# Changing a minibinder against an ABM domain-containing protein

The target is an ABM domain-containing protein from *Gonapodya prolifera*.

Target sequence: MVIRTVAVLKAKKEQAEEVGKILADGAKAVKLNEPGCIEYTLLQDKSDPAVFIFVEQWKDEAAVEAHRTAPHFIEMNKKLKGKMGGAPSIHRVEPKA

Starting binder: HRQRRLSRRERRRRRQRRRIRARLREYREMFEEYRGRPEEDPDYLWLLLVQLQYLLPGAEDPEQKKEIKKLIRRVERALQ

The predicted pose of the binder on its target:
């Protein structure tokens, strides 16, 4: 069963541009290296450039497990050290319409 | 034949609860190991927080949700 996730991330205001680059590079690595990834779209809020959103789709639970333990995912999060303005908010979602 | 077969949904929930329990034990141990160190590494806690945030929405059991949220709050406090 496809798993749909939305992750909302907030960078520190002064770090927004660098965080965006780190997240973009991470997204490329996910798409390239994770066969269980159906979608991994990085978005940036137009009103608050420190706000980033991942729209994700995964083949199954095993794909989600592989993602959270993948070396490129861990490396991306290490690069975010000290640059985030708070905890990520991660939601499993389903279409309403 | 005496033993009732669990529904498909019930079997999935049991597997989920076991998986979440194992992950929570692992993450609690990681947090306690971090607290026992003379140095505190924000990379370690941030990675743990990300893992917990991925775990939370996959947990359907209310008691496990509470446990995950509680650990999230502890990790967030340590990151301040």
């Amino acid at each position: 069963m496809v798993i749909r996730t939305v992750a909302v991330l907030k960078a520190k205001k002064e770090q927004a541009e660098e965080v965006g680059k780190i997240l973009a590079d991470g997204a490329k690595a996910v798409k390239l290296n994770e066969p269980g990834c159906i979608e991994y779209t990085l978005l940036q809020d137009k009103s608050d450039p420190a706000v980033f959103i991942f729209v994700e789709q995964w083949k199954d639970e095993a794909a989600v497990e592989a993602h959270r333990t993948a070396p490129h995912f861990i490396e991306m999060n290490k690069k975010l050290k000290g640059k985030m303005g708070g905890a990520p908010s991660i939601h499993r979602v389903e279409p309403k319409a | 034949h005496r033993q009732r077969r669990l529904s498909r949904r019930e079997r999935r929930r049991r597997r989920q609860r076991r998986r979440i329990r194992a992950r929570l034990r692992e993450y609690r141990e990681m947090f306690e190991e971090y607290r026992g160190r003379p140095e505190e590494d924000p990379d370690y806690l941030w990675l743990l927080l990300v893992q917990l945030q991925y775990l939370l929405p996959g947990a359907e059991d209310p008691e496990q949700k509470k446990e995950i949220k509680k650990l999230i709050r502890r990790v967030e406090r340590a990151l301040q």

All structures and outcomes here are computed predictions, and none has been measured by experiment.

## 1. Y27F+D43I+L47Y+V50I

In the starting binder, Tyr27 on helix 1 hydrogen-bonds to target Arg68. On helix 2, Asp43, Leu47 and Val50 rest against target Lys81, Ile74 and the Phe73/Asn77 pair, respectively. When it comes to this mutant, predicted binding stays about where it was.

Phe27 loses its hydrogen bond, but Tyr47 gains one to the backbone of target Arg68. Ile43 reaches target Lys78, and Ile50 trades target Asn77 for Pro88. Gains and losses may cancel. The starting design remains the running best.

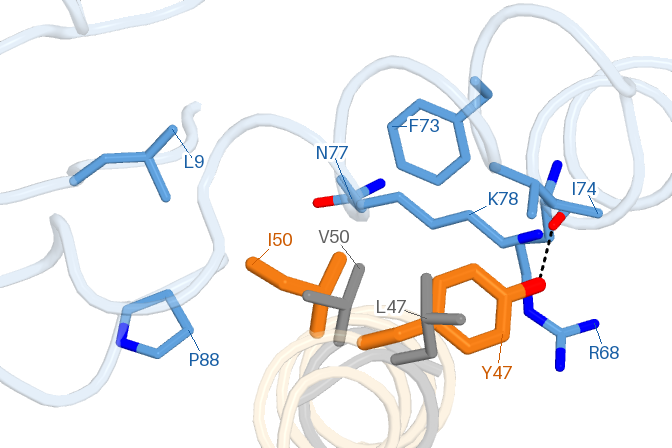
V50I and L47Y near target Arg68, Phe73, Ile74 and Pro88, with old side chains gray, new ones orange and target residues blue. Dashes in these pictures mark polar contacts in a single prediction; the text follows the consensus of the predictions, so the two can differ.

## 2. Y27R

A single change is made to the binder: Y27R replaces the tyrosine bonded to target Arg68. The predicted outcome for binding is a decline.

The mutant cannot be placed reliably, so its contacts are unknown. Repulsion between the arginines is only a possibility.

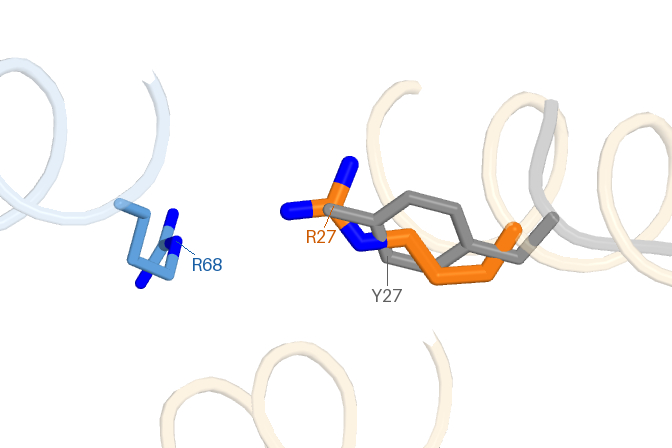
Y27R beside target Arg68.

## 3. P57G

Binder Pro57, in helix 2, lies against target Ile90 and Arg92. If the binder is edited by P57G, it is predicted to bind far more strongly.

The Gly57 backbone hydrogen-bonds to target Arg92, and binder Trp46 gains contact with target Leu9 and Leu80. Removing the rigid proline ring may let the helix settle against the target strand. This becomes the running best.

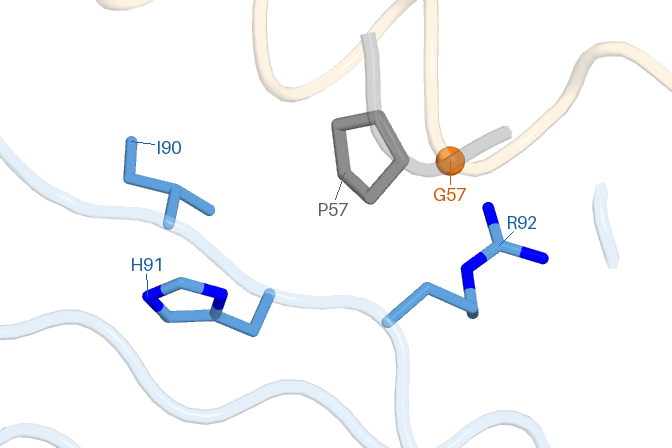
P57G beside target Ile90, His91 and Arg92.

## 4. Q51D+Q53S+G58A+E76M

Binder Gln51 hydrogen-bonds to target Arg68, and Gln53 to the backbone of target Pro88 and Ile90. Gly58 grazes target Glu61 and Arg92, while Glu76 on helix 3 has no lasting contact. With these changes, predicted binding gets better.

The binder shifts. Asp51 forms a salt bridge with target Arg68, Ser53 sits against target Pro88, and Ala58 meets target Arg92; Met76 stays unengaged. Binder Asp43 also pairs with target Lys81. The new charge pairs plausibly help, although no change can be credited alone. All four are carried forward.

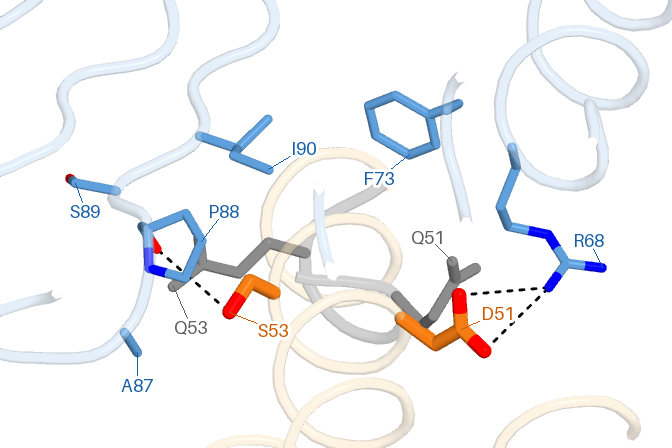
Q53S and Q51D near target Arg68, Pro88 and Ile90.

## 5. Q16S+R23N+L47M+V50L

Binder Gln16 skims target Glu61 and Arg92, and Arg23 forms a salt bridge with target Glu65. Leu47 and Val50 touch target Asn77, with Leu47 also reaching target Lys78. The predicted outcome of changing all four is a steep decline in binding.

Ser16 and Asn23 are disengaged, Met47 keeps only target Asn77, and Leu50 moves to target Pro88. Lost salt bridges to target Glu65 and Lys81 may contribute.

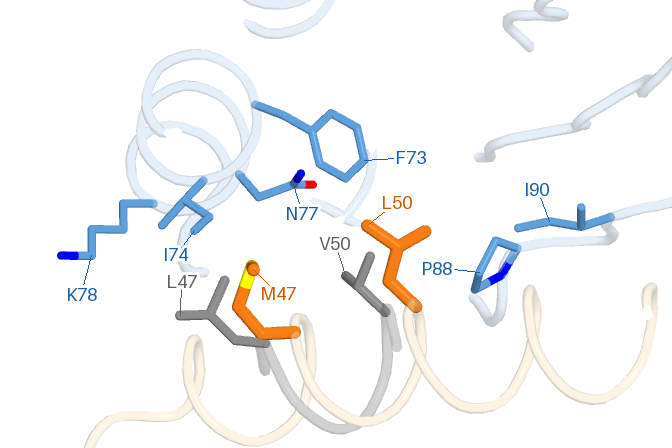
L47M and V50L near target Asn77, Lys78 and Pro88.

## 6. L49A

Binder Leu49, on helix 2, touches target Ala87. If it is shortened to alanine, the binder is expected to bind about as strongly.

Ala49 gives up the contact, which may be dispensable or offset by binder Trp46 now reaching target Ala87. The running best keeps leucine.

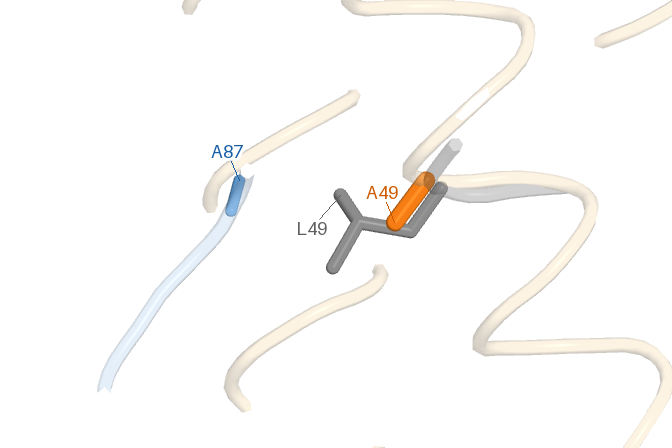
L49A beside target Ala87.

## 7. Y54F

Binder Tyr54, on helix 2, leans on target Phe73 and Ile90. When Y54F removes its hydroxyl, predicted binding gets better.

Phe54 keeps those neighbours and adds target Val64, His67 and Arg68. A hydroxyl is costly to bury without a good partner, so the plain ring probably settles more easily into this largely nonpolar site. Y54F joins the running best.

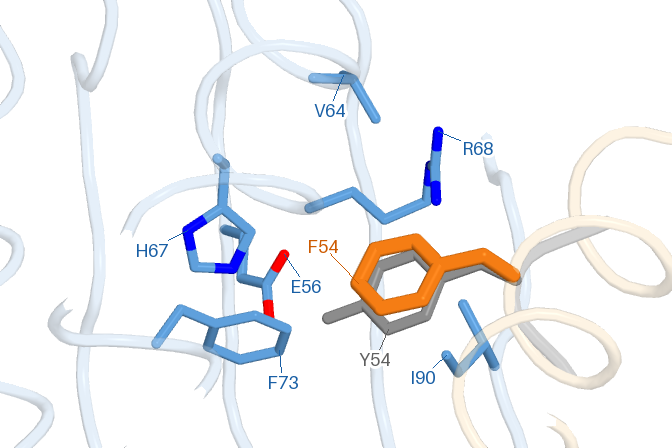
Y54F among target Val64, His67, Arg68, Phe73 and Ile90.

## 8. D51N

A change is made to the binder: D51N neutralizes the aspartate paired with target Arg68. The computed outcome for binding is a decline.

Asn51 still touches and hydrogen-bonds to that arginine, but cannot form a salt bridge. Since aspartate and asparagine are similar in size, charge is the likely difference.

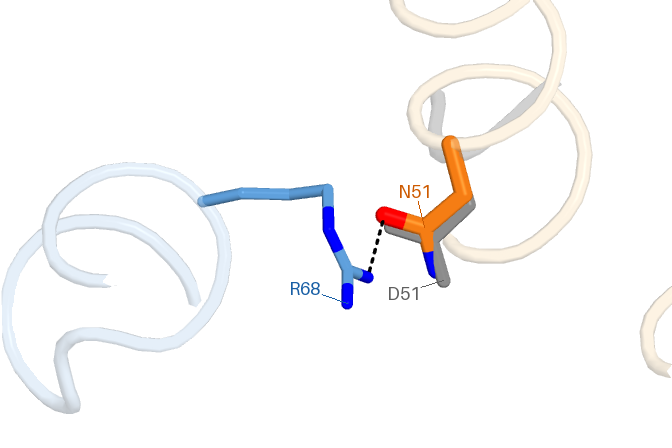
D51N beside target Arg68.

## 9. P42E

Binder Pro42, in the loop before helix 2, hydrogen-bonds through its backbone to target Lys81. If edited by P42E, the binder is predicted to bind less strongly.

Glu42 touches that lysine but forms neither the backbone bond nor a salt bridge. Proline may hold the loop in a useful shape, which an opposite charge does not replace.

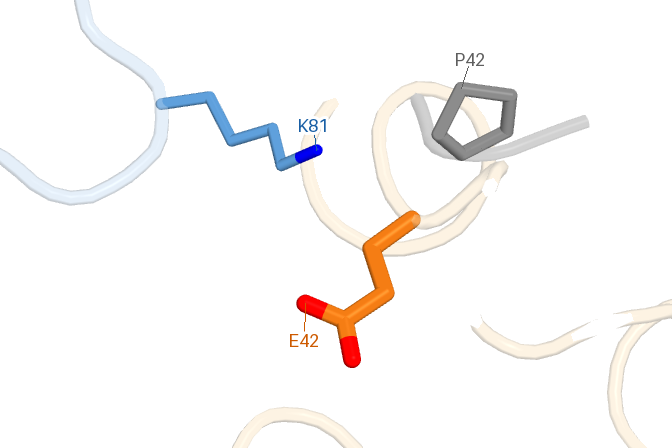
P42E beside target Lys81.

## 10. L47M

Binder Leu47 now rests against target Ile74 and Lys78. When it comes to L47M alone, predicted binding gets worse.

Met47 contacts target Asn77 instead, and binder Val50 loses its own contact there. Branched leucine seems to fit this helical surface better than flexible methionine.

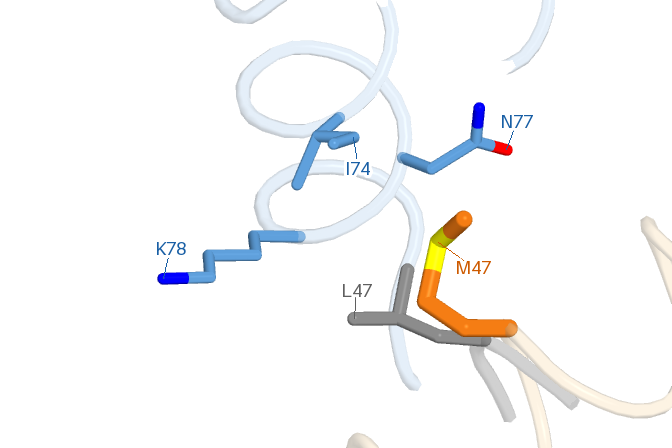
L47M near target Ile74, Asn77 and Lys78.

## 11. I20V

The change I20V trims a residue on binder helix 1 that has no persistent target contact. The predicted outcome is essentially unchanged binding.

Val20 is equally uninvolved, which probably explains the tolerance. The running best keeps isoleucine.

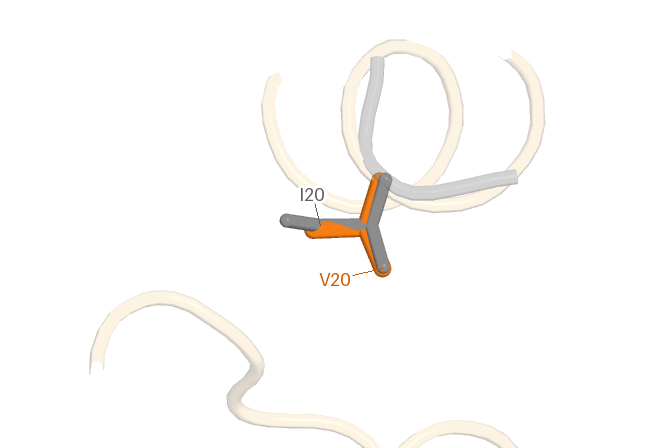
I20V, with no target residue near enough to draw.

## 12. H1S+E29R+L47M+K66R

Of these binder positions, only Leu47 engages the target, at Ile74 and Lys78. His1 is at the chain's start, Glu29 on helix 1 and Lys66 on helix 3. If all four change, the binder is expected to bind less strongly.

Met47 touches target Ile74 and Asn77 but loses Lys78, while the other new residues remain unengaged. L47M is the likeliest cause, given its result alone.

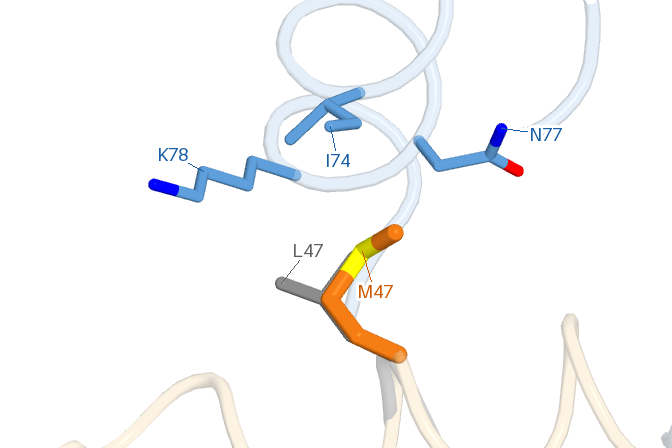
L47M in the combined mutant, near target Ile74, Asn77 and Lys78.

## 13. E39K

Binder Glu39 occupies a loop and has no regular partner on the target. With its charge reversed by E39K, predicted binding stays about level.

Lys39 finds no partner either, suggesting that charge here matters little. The change is not kept.

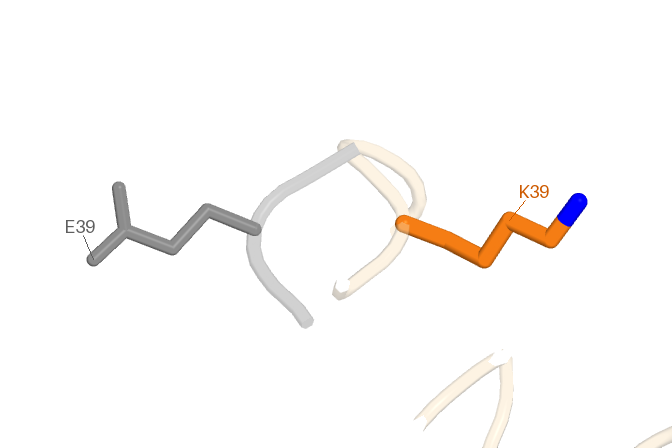
E39K, with the old binder overlaid on the new pose and no target residue near enough to draw.

## 14. W46D

Binder Trp46, on helix 2, nestles against target Leu80, Lys81 and Met84 and hydrogen-bonds to the backbone of target Asn77. The predicted outcome of W46D is a large decline in binding.

Asp46 makes a salt bridge with target Lys81 but loses the other partners. An added charge pair apparently cannot repay the loss of the broad indole ring and its hydrogen bond.

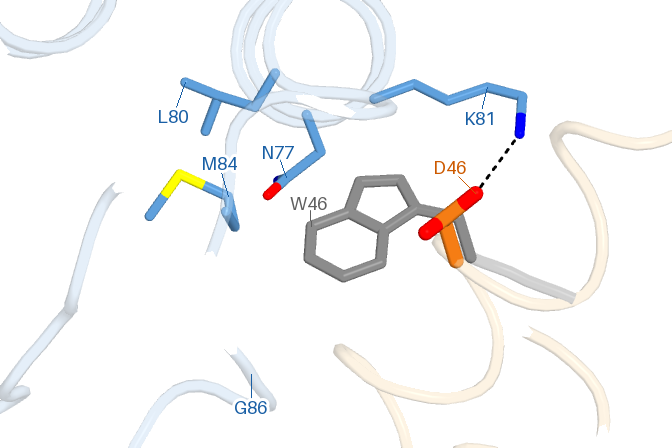
W46D among target Asn77, Leu80, Lys81 and Met84.

## 15. Q16M+R23K+D51E+G57A

Binder Arg23 and Asp51 pair with target Glu65 and Arg68, respectively. Gln16 brushes target Arg92, and Gly57 now only grazes target Ile90 and Arg92. If edited at all four positions, the binder is predicted to bind less strongly.

Met16 reaches target Glu61, Ala57 meets target Ile90, and Glu51 preserves the salt bridge. Lys23, however, loses target Glu65 while staying near the positive target Arg68. Binder Leu47, Phe54 and Ala58 also lose some packing, so several causes are possible.

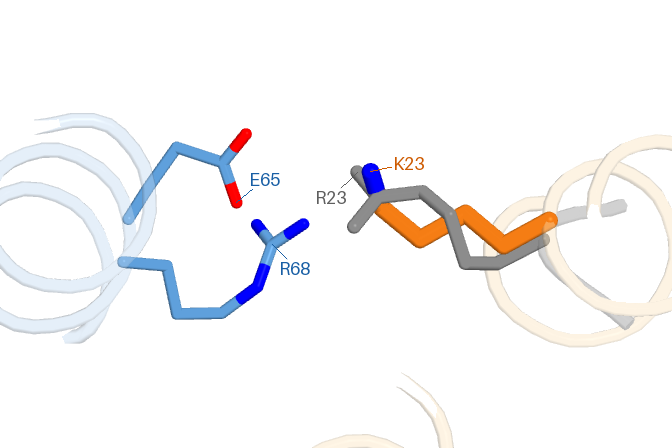
R23K near target Glu65 and Arg68.

## 16. P42L+V50I+D51A+F54Y

Binder Pro42 bonds to target Lys81, Val50 touches target Asn77, Asp51 pairs with target Arg68, and Phe54 fills the site around target Phe73. When these change together, predicted binding gets much worse.

Leu42 hardly reaches the lysine, Ile50 moves to target Phe73 and Pro88, and Ala51 has no partner. Tyr54 hydrogen-bonds to target His67 but loses target Val64. The result fits the earlier single changes at binder positions 42, 51 and 54, without showing each one's share.

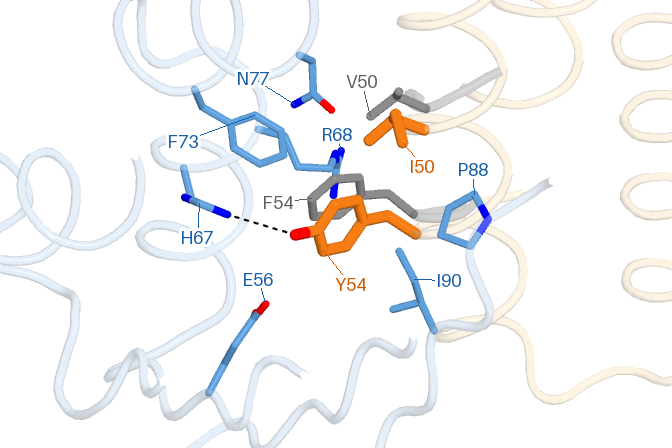
F54Y and V50I near target His67, Phe73, Asn77 and Pro88.

## 17. S53M

Binder Ser53 now hydrogen-bonds to the backbone of target Pro88 and touches both that residue and target Ile90. The modelled outcome of S53M is a decline in binding.

Met53 keeps the packing but loses the hydrogen bond, and binder Leu49, Phe54 and Ala58 lose target Ala87, Ile90 and Arg92, respectively. The longer, nonpolar side chain may nudge the helix away.

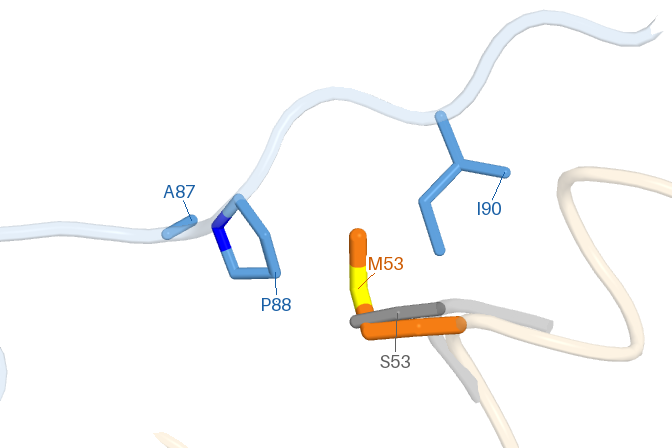
S53M near target Ala87, Pro88 and Ile90.

## 18. R23D+Y27N+L47S+G57A

Binder Arg23 pairs with target Glu65, Tyr27 bonds to target Arg68, Leu47 covers target Ile74 and Lys78, and Gly57 skims target Ile90 and Arg92. If edited this way, the binder is predicted to bind far less strongly.

Asp23, Asn27 and Ser47 all disengage, while Ala57 touches target Ile90. The shortened side chains probably cannot span the interface, though their separate effects are unknown.

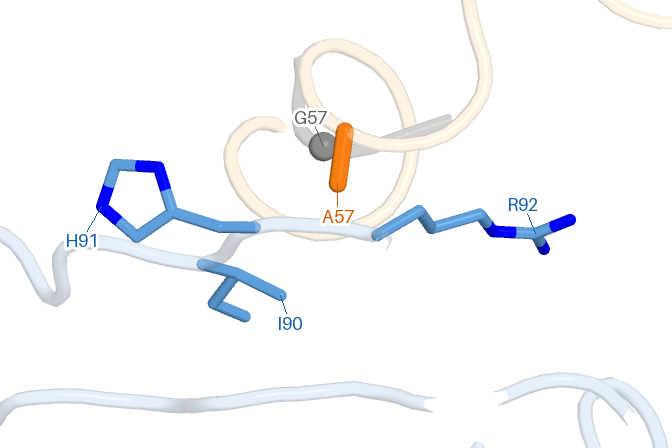
G57A beside target Ile90, His91 and Arg92.

## What this target wants from a binder

The overall best is mutant 7, which carries Q51D+Q53S+Y54F+P57G+G58A+E76M. Its interface is confidently modelled, and its predicted binding is far better than the starting design's.

Final binder: HRQRRLSRRERRRRRQRRRIRARLREYREMFEEYRGRPEEDPDYLWLLLVDLSFLLGAAEDPEQKKEIKKLIRRVMRALQ

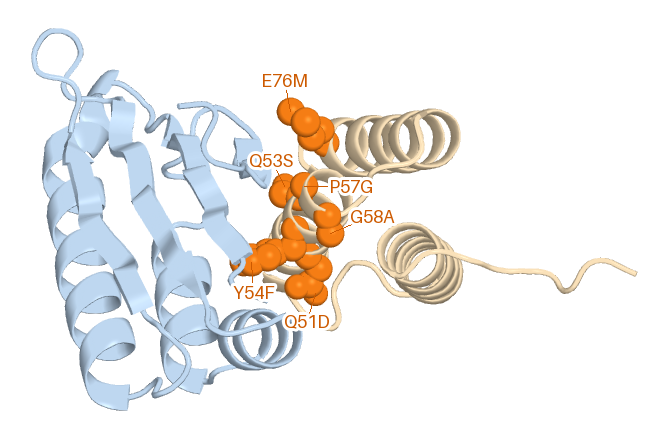
The final complex, with the target pale blue, the binder pale orange and side chains that differ from the start as orange spheres.

The predictions favor an interface carried by binder helix 2, with large nonpolar side chains at three sites: Trp46 against target Leu80 and Met84, Leu47 against target Ile74 and Lys78, and Phe54 among target Val64, Phe73 and Ile90. Facing the target's stretch from Pro88 to Arg92, they favor small residues, most clearly Gly57, accompanied by Ser53 and Ala58.

Around this core, they favor a negative charge at binder position 51 for target Arg68, and Pro42 presenting its backbone to target Lys81. The best design also links binder Arg23, Tyr27 and Asp43 to target Glu65, Arg68 and Lys81, respectively, although the separate value of these links is less certain.

In the binder, the predictions disfavor Arg27, Glu42, Asp46, Met47, Asn51, Met53, Tyr54 and Pro57, while positions 20, 39 and 49 tolerate the changes tried. Above all, they favor charge pairs that accompany close packing over those gained at its expense.